A histidine at the head of an HExxH motif, the familiar signature of zinc peptidases, marks this site on an IrrE N-terminal-like domain-containing protein from unclassified Chloroflexota. Facing it is an 81-residue minibinder. Every structure and outcome here is computed, with nothing measured in the lab.

Target sequence, possibly a single domain: MVKVHADLPPLPLRPRAWQWLQWYGVRVVVKDPHSTRGGGLWWPDKKLVELETAQEEAAIHELAHAWWEEQRKNVSVRTTFSEMVRRLSQETDSRYRRAAGLAYVYEHGDPNTGFKGMFQPDGTIIDWEQYAGLASGIMGQPALLPPYIRGFYTELFDFDNNGEGN

Starting binder: MPRVVLFSDLDDDEREELLELLRERFEEHMEDFVEWFREHSDDDEDIEFARQVVRRASRRFRFFIRHAREHPNSDQWPFLI

Computed backbone of the complex, before any changes:
């Protein structure tokens, strides 16, 4: 568990992943730590995670955007990831039903904007919301994912700590 | 025919119309998500999981909408019309 901001609870990040995000220049701001309204944005140009309130889920989502920003520059990485999301959307093992439902929803668009028909010019699925949405949907617990996609999250999230019952 | 429209190219009325369209589609997408679990699970805990995800996504969506109104010249998100 890692403390990324004074107002946030410790997050299930690997310490090395947080060190990398800091080296990369990521800053985290909490606008109103006492609000119960959640939300956040990742600002790529500013390398800023902006959170409305001190909520773990929003922090996980936006930090996953920050992590994925550099990783997704490799076409093979983002292509393989999106293929595994599609595979996960068809997963029938009941142990992974929640992950399958998340993958189904993120295969067809960005649920955070609600825009079902949003397309890239080439018709590809938006991998950046697939990654961040899945990360926040599992609350940084890679054990909820089947092995074939879990590896995309075990460098960012602490797998052994999350597997113990978070 | 789909096309990319930059947020900063819209006037105030067009932006508000787009944001209302996004709200309607967000609600439809969240309903589809919950229905997926109703179709694929008999477990009430899975349905509650889906509802918790919807509540969290709704908070992010409302923050996104507020951000979009406050930053009308941002082109971070291309839109289809």
């Amino acid at each position: 568990m890692v403390k990324v901001h004074a107002d946030l609870p410790p997050l299930p990040l690997r310490p090395r992943a947080w060190q990398w995000l800091q080296w990369y220049g990521v800053r985290v701001v909490v606008k109103d730590p006492h609000s119960t309204r959640g939300g956040g944005l990742w600002w790529p140009d500013k390398k800023l995670v902006e959170l409305e309130t001190a909520q773990e889920e929003a922090a996980i989502h936006e930090l996953a955007h920050a992590w994925w920003e550099e990783q997704r520059k490799n076409v093979s990485v983002r292509t393989t990831f999106s293929e595994m999301v599609r595979r996960l959307s068809q997963e029938t093992d009941s142990r992974y039903r929640r992950a399958a439902g998340l993958a189904y929803v993120y295969e067809h668009g960005d649920p955070n904007t609600g825009f079902k028909g949003m397309f890239q010019p080439d018709g590809t699925i938006i991998d950046w919301e697939q990654y961040a949405g899945l990360a926040s949907g599992i609350m940084g617990q890679p054990a909820l994912l089947p092995p074939y996609i879990r590896g995309f999250y075990t460098e960012l999230f602490d797998f052994d700590n999350n597997g113990e019952g978070n | 025919m789909p096309r990319v429209v930059l947020f900063s190219d819209l006037d105030d009325d067009e932006r508000e119309e787009l944001l209302e369209l996004l709200r309607e589609r967000f609600e439809e997408h969240m309903e589809d998500f919950v229905e997926w679990f109703r179709e694929h699970s008999d477990d009430d805990e899975d349905i509650e999981f889906a509802r918790q995800v919807v509540r969290r996504a709704s908070r992010r969506f409302r923050f996104f909408i507020r951000h979009a109104r406050e930053h009308p010249n941002s082109d971070q998100w291309p839109f289809l019309i």

Mutations are always in the binder, and each step is compared with the current lead, initially the starting design.

## Step 1: Two phenylalanines

Binder F37 rests on target R97, R98 and G101, while F63 covers target G39, G40, L41, E50 and E52. What does F37W+F63L do?

Prediction: The modelled interaction gets much weaker. W37 keeps the same partners, but L63 loses target L41 and E50. A flat ring may cover this glycine-rich surface better than leucine, though either mutation could be responsible.

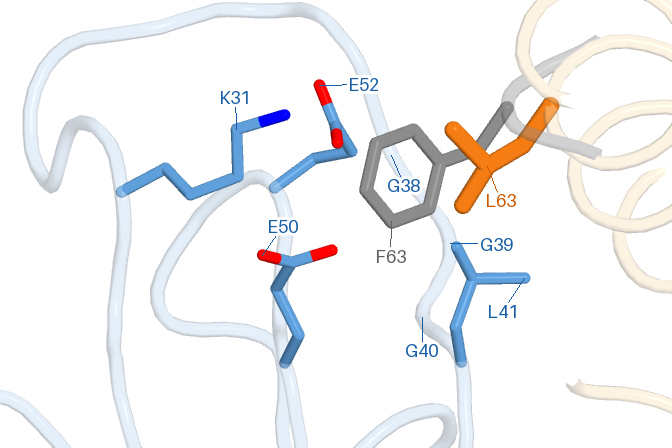
F63L beside target G39, G40, L41, E50 and E52, with the old side chain gray, the new one orange and target residues blue. Throughout, dashed lines are the polar contacts of just the one model drawn; the text follows the consensus of the predictions, so the two can differ.

## Step 2: Polar groups on both helices

Binder R25 touches target F115, F33 meets target G101, L102 and V105, and F61 lies on target N112 and T113. How does R25Q+F33Y+F61R fare?

Prediction: Binding is expected to be reduced. Q25 only grazes the target, Y33 loses L102, and R61 trades its packing for a backbone hydrogen bond with target N112. Thinner packing overall is a plausible cause.

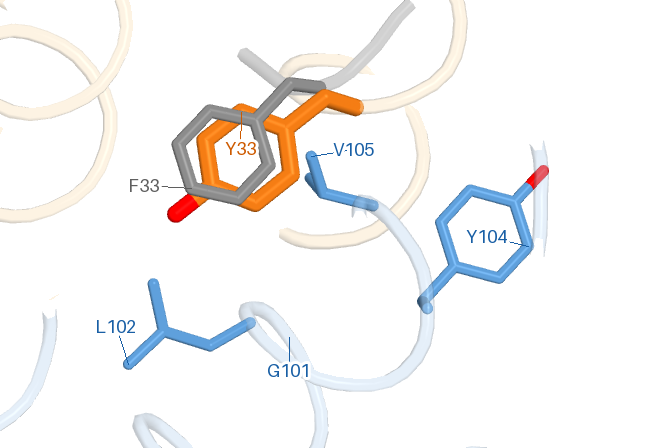
F33Y with target G101, L102, Y104 and V105.

## Step 3: One larger, one smaller

Binder F33 sits on the target helix at G101, L102 and V105, and F63 spans the G39–L41 stretch, E50 and E52. What about F33W+F63V?

Prediction: This is expected to be a weaker binder. W33 loses target G101, and V63 retains only L41 and E52. Again, an aliphatic replacement at 63 covers less surface.

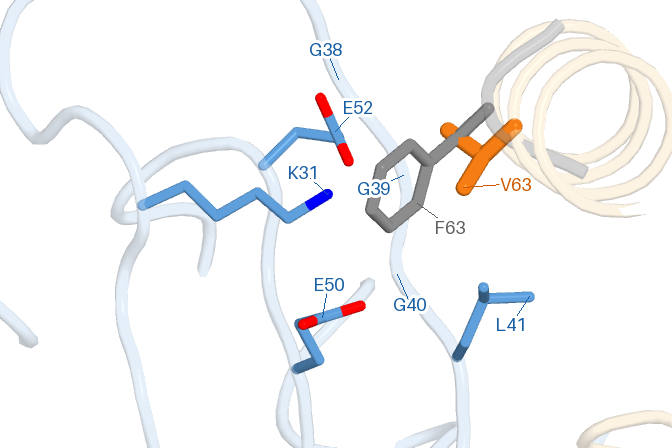
F63V with target G39, G40, L41, E50 and E52.

## Step 4: Along the second helix

Binder F49 contacts target R98 and L102, and R56 contacts target E57 and M139. R59 leans on target R37 and G38 and hydrogen-bonds to Q55. What follows from F49W+R56F+R59A?

Prediction: The modelled interaction gets stronger, and this becomes the current lead. W49 keeps both partners, F56 lies against target E57, and A59 touches G38. Removing R59 may ease repulsion from target R37, but the three contributions cannot be separated here.

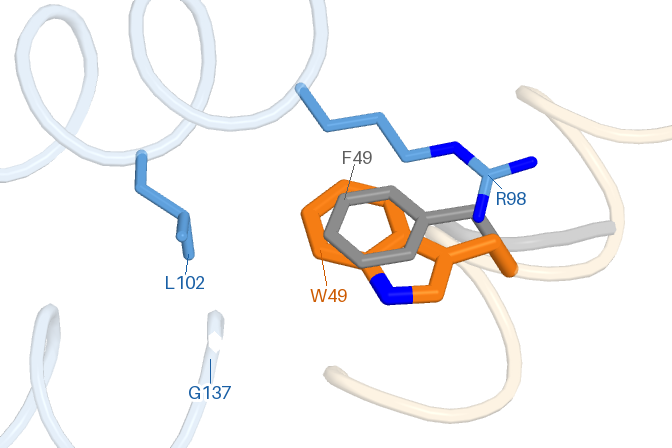
F49W with target R98, L102 and G137.

## Step 5: A histidine and a proline

In the current lead, binder H67 hydrogen-bonds to target K31, and P78 just brushes target L41. How does H67A+P78V compare?

Prediction: Predicted binding is improved, and both mutations join the current lead. A67 packs against target W43, while V78 grazes F115. The binder also shifts: its H29 gains a hydrogen bond to the target Y104 backbone, and its R60 loses a salt bridge to target E57. The benefit may come from this reseating as much as from either side chain.

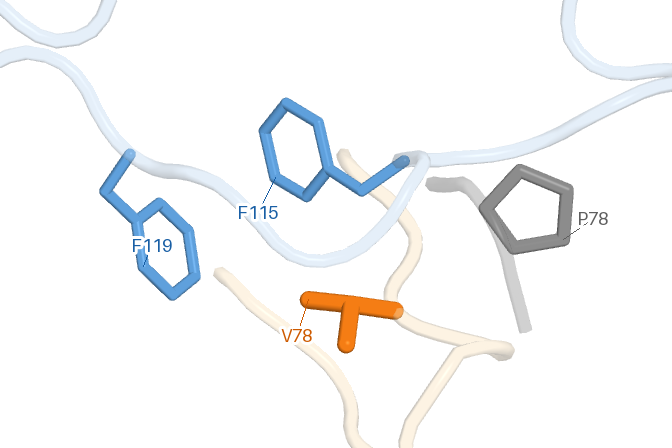
P78V near target F115 and F119, with the old binder laid onto the new pose.

## Step 6: Helix, loop and strand

Binder F33 now meets target G101, Y104 and V105, S41 touches target R97, and L80 rests on target F115. What does F33Y+S41G+L80E bring?

Prediction: Predicted binding is essentially unchanged, so the current lead stays. Y33 keeps the same partners, G41 skims target R97, and E80 meets F119. The tyrosine seems tolerated here, which hints that the other mutations mattered more in step 2.

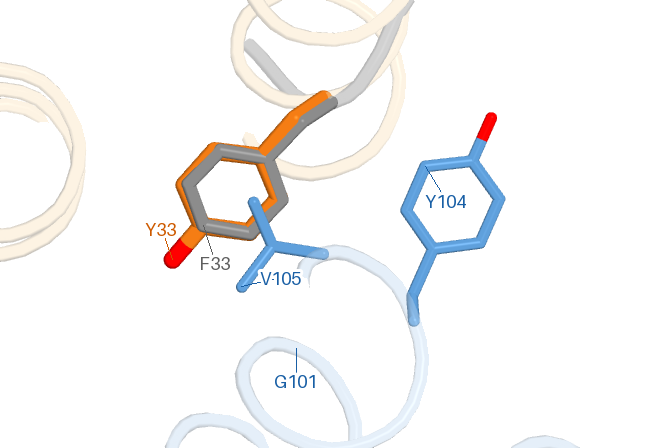
F33Y with target G101, Y104 and V105.

## Step 7: Positions 49 and 64

Binder W49 lies against target R98 and L102, whereas F64 hardly reaches target P111 and N112. What happens with W49R+F64L?

Prediction: The variant is inferior by the score. L64 finds target F115, but R49 gives up the ring's packing and puts a positive charge beside target R98. Repulsion and lost packing are the likely costs.

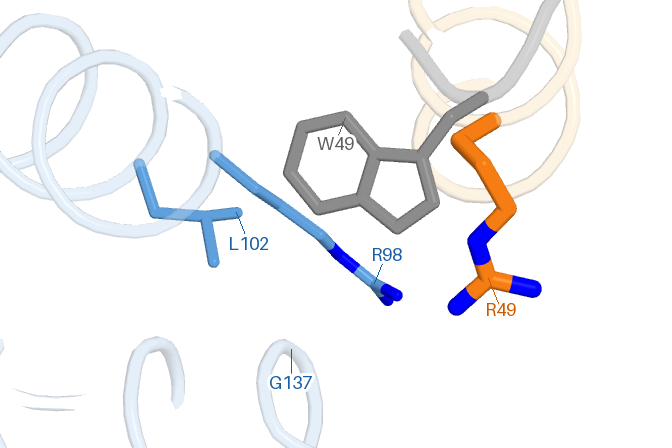
W49R with target R98, L102 and G137.

## Step 8: Moving a histidine

Binder H29 packs on target Y104 and V105 and hydrogen-bonds to their backbone. F63 fills its usual patch, now including target K31. How does H29M+F63H do?

Prediction: The modelled interaction is about as strong as before, and neither mutation is kept. M29 touches target V105 and G109 without those hydrogen bonds. H63 keeps most of the patch and hydrogen-bonds to target E50 and the G40 backbone. A polar ring seems able to serve here, although gains and losses could be cancelling.

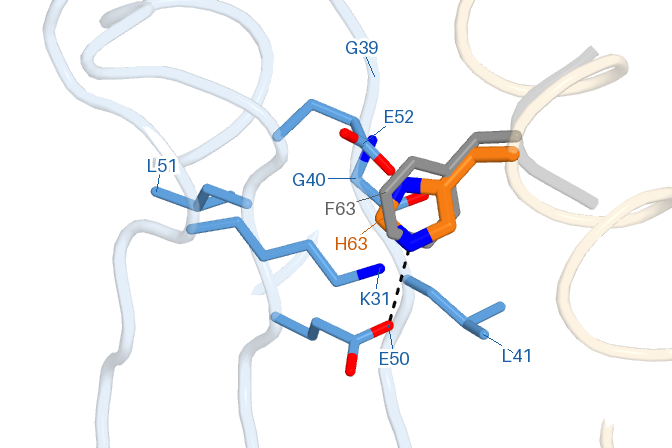
F63H with target K31, G39, G40, L41, E50 and E52.

## Step 9: Three scattered positions

Binder F26 has no stable partner, W49 contacts target R98 and L102, and V78 grazes target F115. What comes of F26H+W49F+V78N?

Prediction: Predicted binding holds level, leaving the current lead in place. H26 reaches target N112, N78 stays peripheral, and F49 keeps both partners. Either ring appears adequate at 49, so the gain in step 4 may owe more to positions 56 and 59.

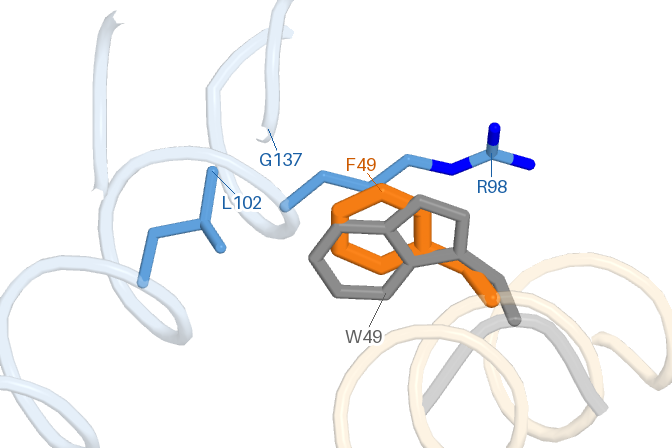
W49F with target R98, L102 and G137.

## Step 10: A hydroxyl and two branched chains

Binder F56 now nestles among target Q55, E57, A58, H61 and S136. F63 covers the patch around target G40, and V78 brushes target F115. What about F56Y+F63L+V78I?

Prediction: A weaker binder is expected. Y56 keeps only target E57, L63 loses K31, L41 and E50, and I78 skims M118. The hydroxyl may fit poorly, but leucine at 63 is an equally good suspect.

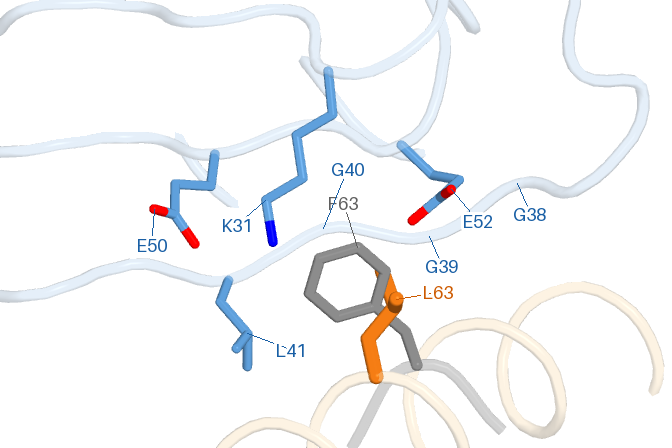
F63L with target K31, G39, G40, L41, E50 and E52.

## Step 11: At the histidine motif

Binder R60 hydrogen-bonds to target H61 and forms salt bridges with E62 and E129. M30 touches target V105, and L80 touches target F115. What does M30Y+R60Y+L80D do?

Prediction: Predicted binding is sharply reduced, and the binder cannot be placed with confidence. Tyrosine cannot replace arginine's charge pairing, which makes R60Y a natural suspect, but there are no reliable contacts to check.

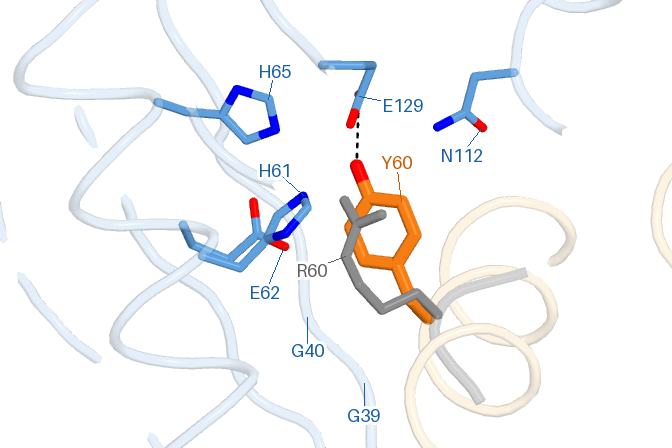
R60Y with target H61, E62, H65 and E129.

## Step 12: First helix and far loop

Binder M30 meets target V105, and W36 covers target A100, G101 and Y104. Q76 contacts target W43 and P44 and hydrogen-bonds to the W42 backbone. How does M30T+W36F+Q76K fare?

Prediction: The modelled interaction gets weaker. K76 preserves the hydrogen bond and packs on target L41 and W43, but T30 and F36 scarcely reach the target. The smaller side chains probably leave the target helix less well covered.

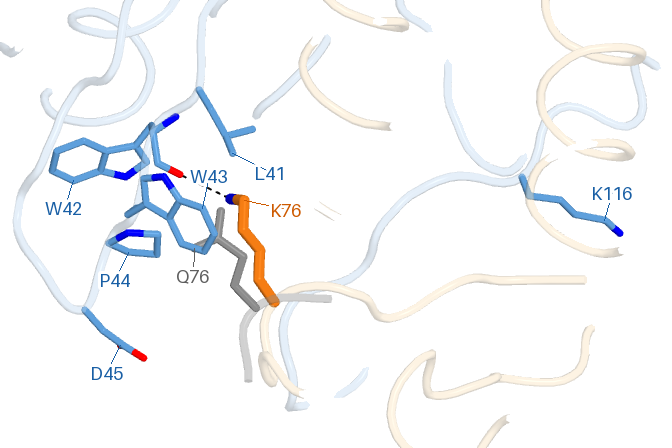
Q76K with target L41, W42, W43 and P44.

## Step 13: Three aromatic positions

Binder W49 rests on target R98 and L102, F56 sits beside target E57 and H61, and F79 skims target P111, G114 and F115. What follows from W49P+F56V+F79M?

Prediction: This is expected to be a far weaker binder. P49 and M79 make no lasting contact, and V56 only grazes target E57. Two well-packed rings vanish together, and proline may also disturb the second helix.

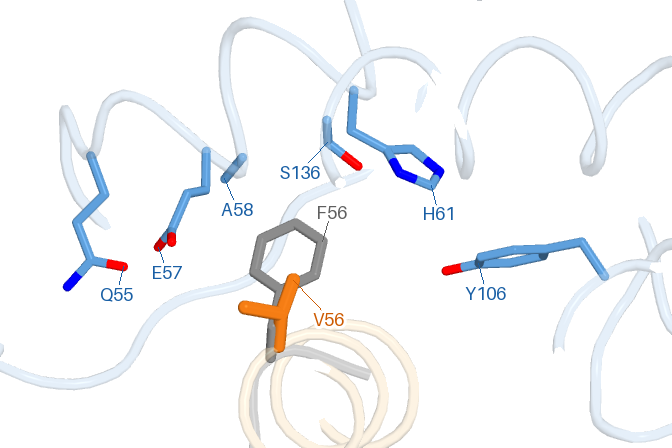
F56V with target Q55, E57, A58, H61 and S136.

## Step 14: An acid and a proline

Binder F26 lacks a steady partner, while A67 lies against target W43. What happens with F26E+A67P?

Prediction: The variant is far inferior by the score, and its placement is uncertain. Contacts cannot explain this. Proline may distort the second helix, or glutamate at 26 may unsettle the binder's own core.

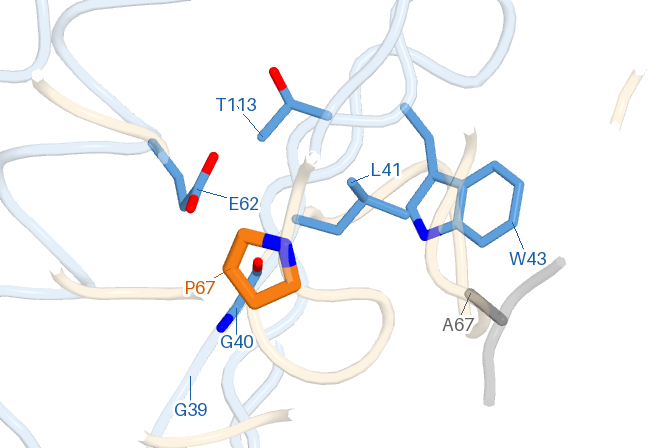
A67P near target L41 and W43, with the variant laid onto the earlier design's pose.

## Step 15: Three hydroxyls

Binder L22 touches target P111, and F37 lies on target R97, R98 and G101. R66 pairs with target E52 but also sits near R37. How does L22S+F37Y+R66Y compare?

Prediction: Predicted binding is reduced. S22 and Y66 make only glancing contact. Y37 hydrogen-bonds to the target R97 backbone but loses R98, and binder W36 slips from target A100, G101 and Y104 toward R97. That displacement may outweigh the new bond.

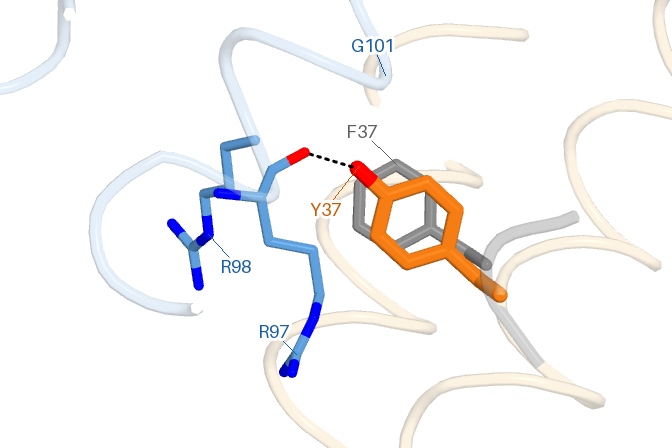
F37Y with target R97, R98 and G101.

## Step 16: A ring and a charge

Binder F33 packs against target G101, Y104 and V105, and R66 forms its salt bridge with target E52. What does F33A+R66D do?

Prediction: The modelled interaction is much the same, and the current lead stays. A33 and D66 have little contact, while binder R62 gains a hydrogen bond to the target G38 backbone. Neither the ring nor the salt bridge seems essential, though that new bond may compensate.

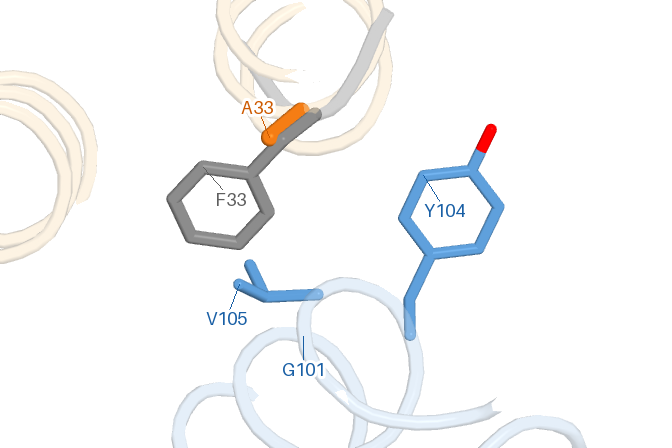
F33A with target G101, Y104 and V105.

## What this target wants

The best design comes from step 5 and carries F49W+R56F+R59A+H67A+P78V. Its interface is confidently modelled, and it is expected to be a much stronger binder than the start.

Final binder: MPRVVLFSDLDDDEREELLELLRERFEEHMEDFVEWFREHSDDDEDIEWARQVVRFASARFRFFIRAAREHPNSDQWVFLI

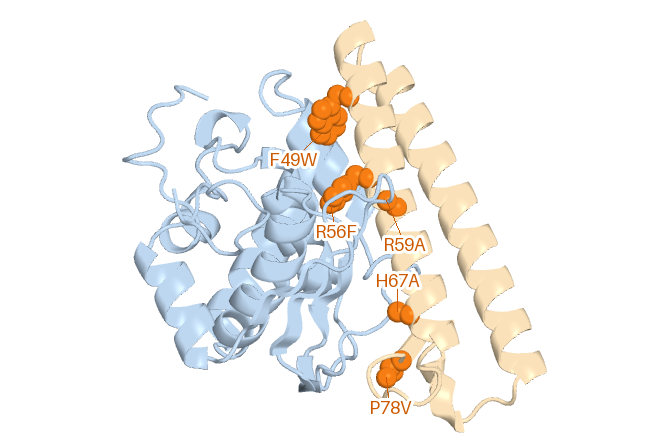
The final complex, with the target pale blue, the binder pale orange and side chains that differ from the start as orange spheres.

Since mutations always came in groups, each preference is an inference. On the binder's second helix, the predictions favor phenylalanine or tryptophan at 49 against target R98 and L102, phenylalanine at 56 beside target H61, and phenylalanine or histidine at 63 over target G39–L41. They also favor keeping arginine at 60 for target E62 and E129, with alanines at 59 and 67 next to target G38 and W43.

On the first helix, they favor retaining W36 and F37 across the target helix from R97 to Y104, with binder D46 pairing with target R97 and R98 nearby. Binder positions 33, 66 and 78 look more forgiving.

The predictions argue against leucine or valine at 63, a positive charge at 49, smaller replacements for the rings at 36 and 56, and proline in the second helix.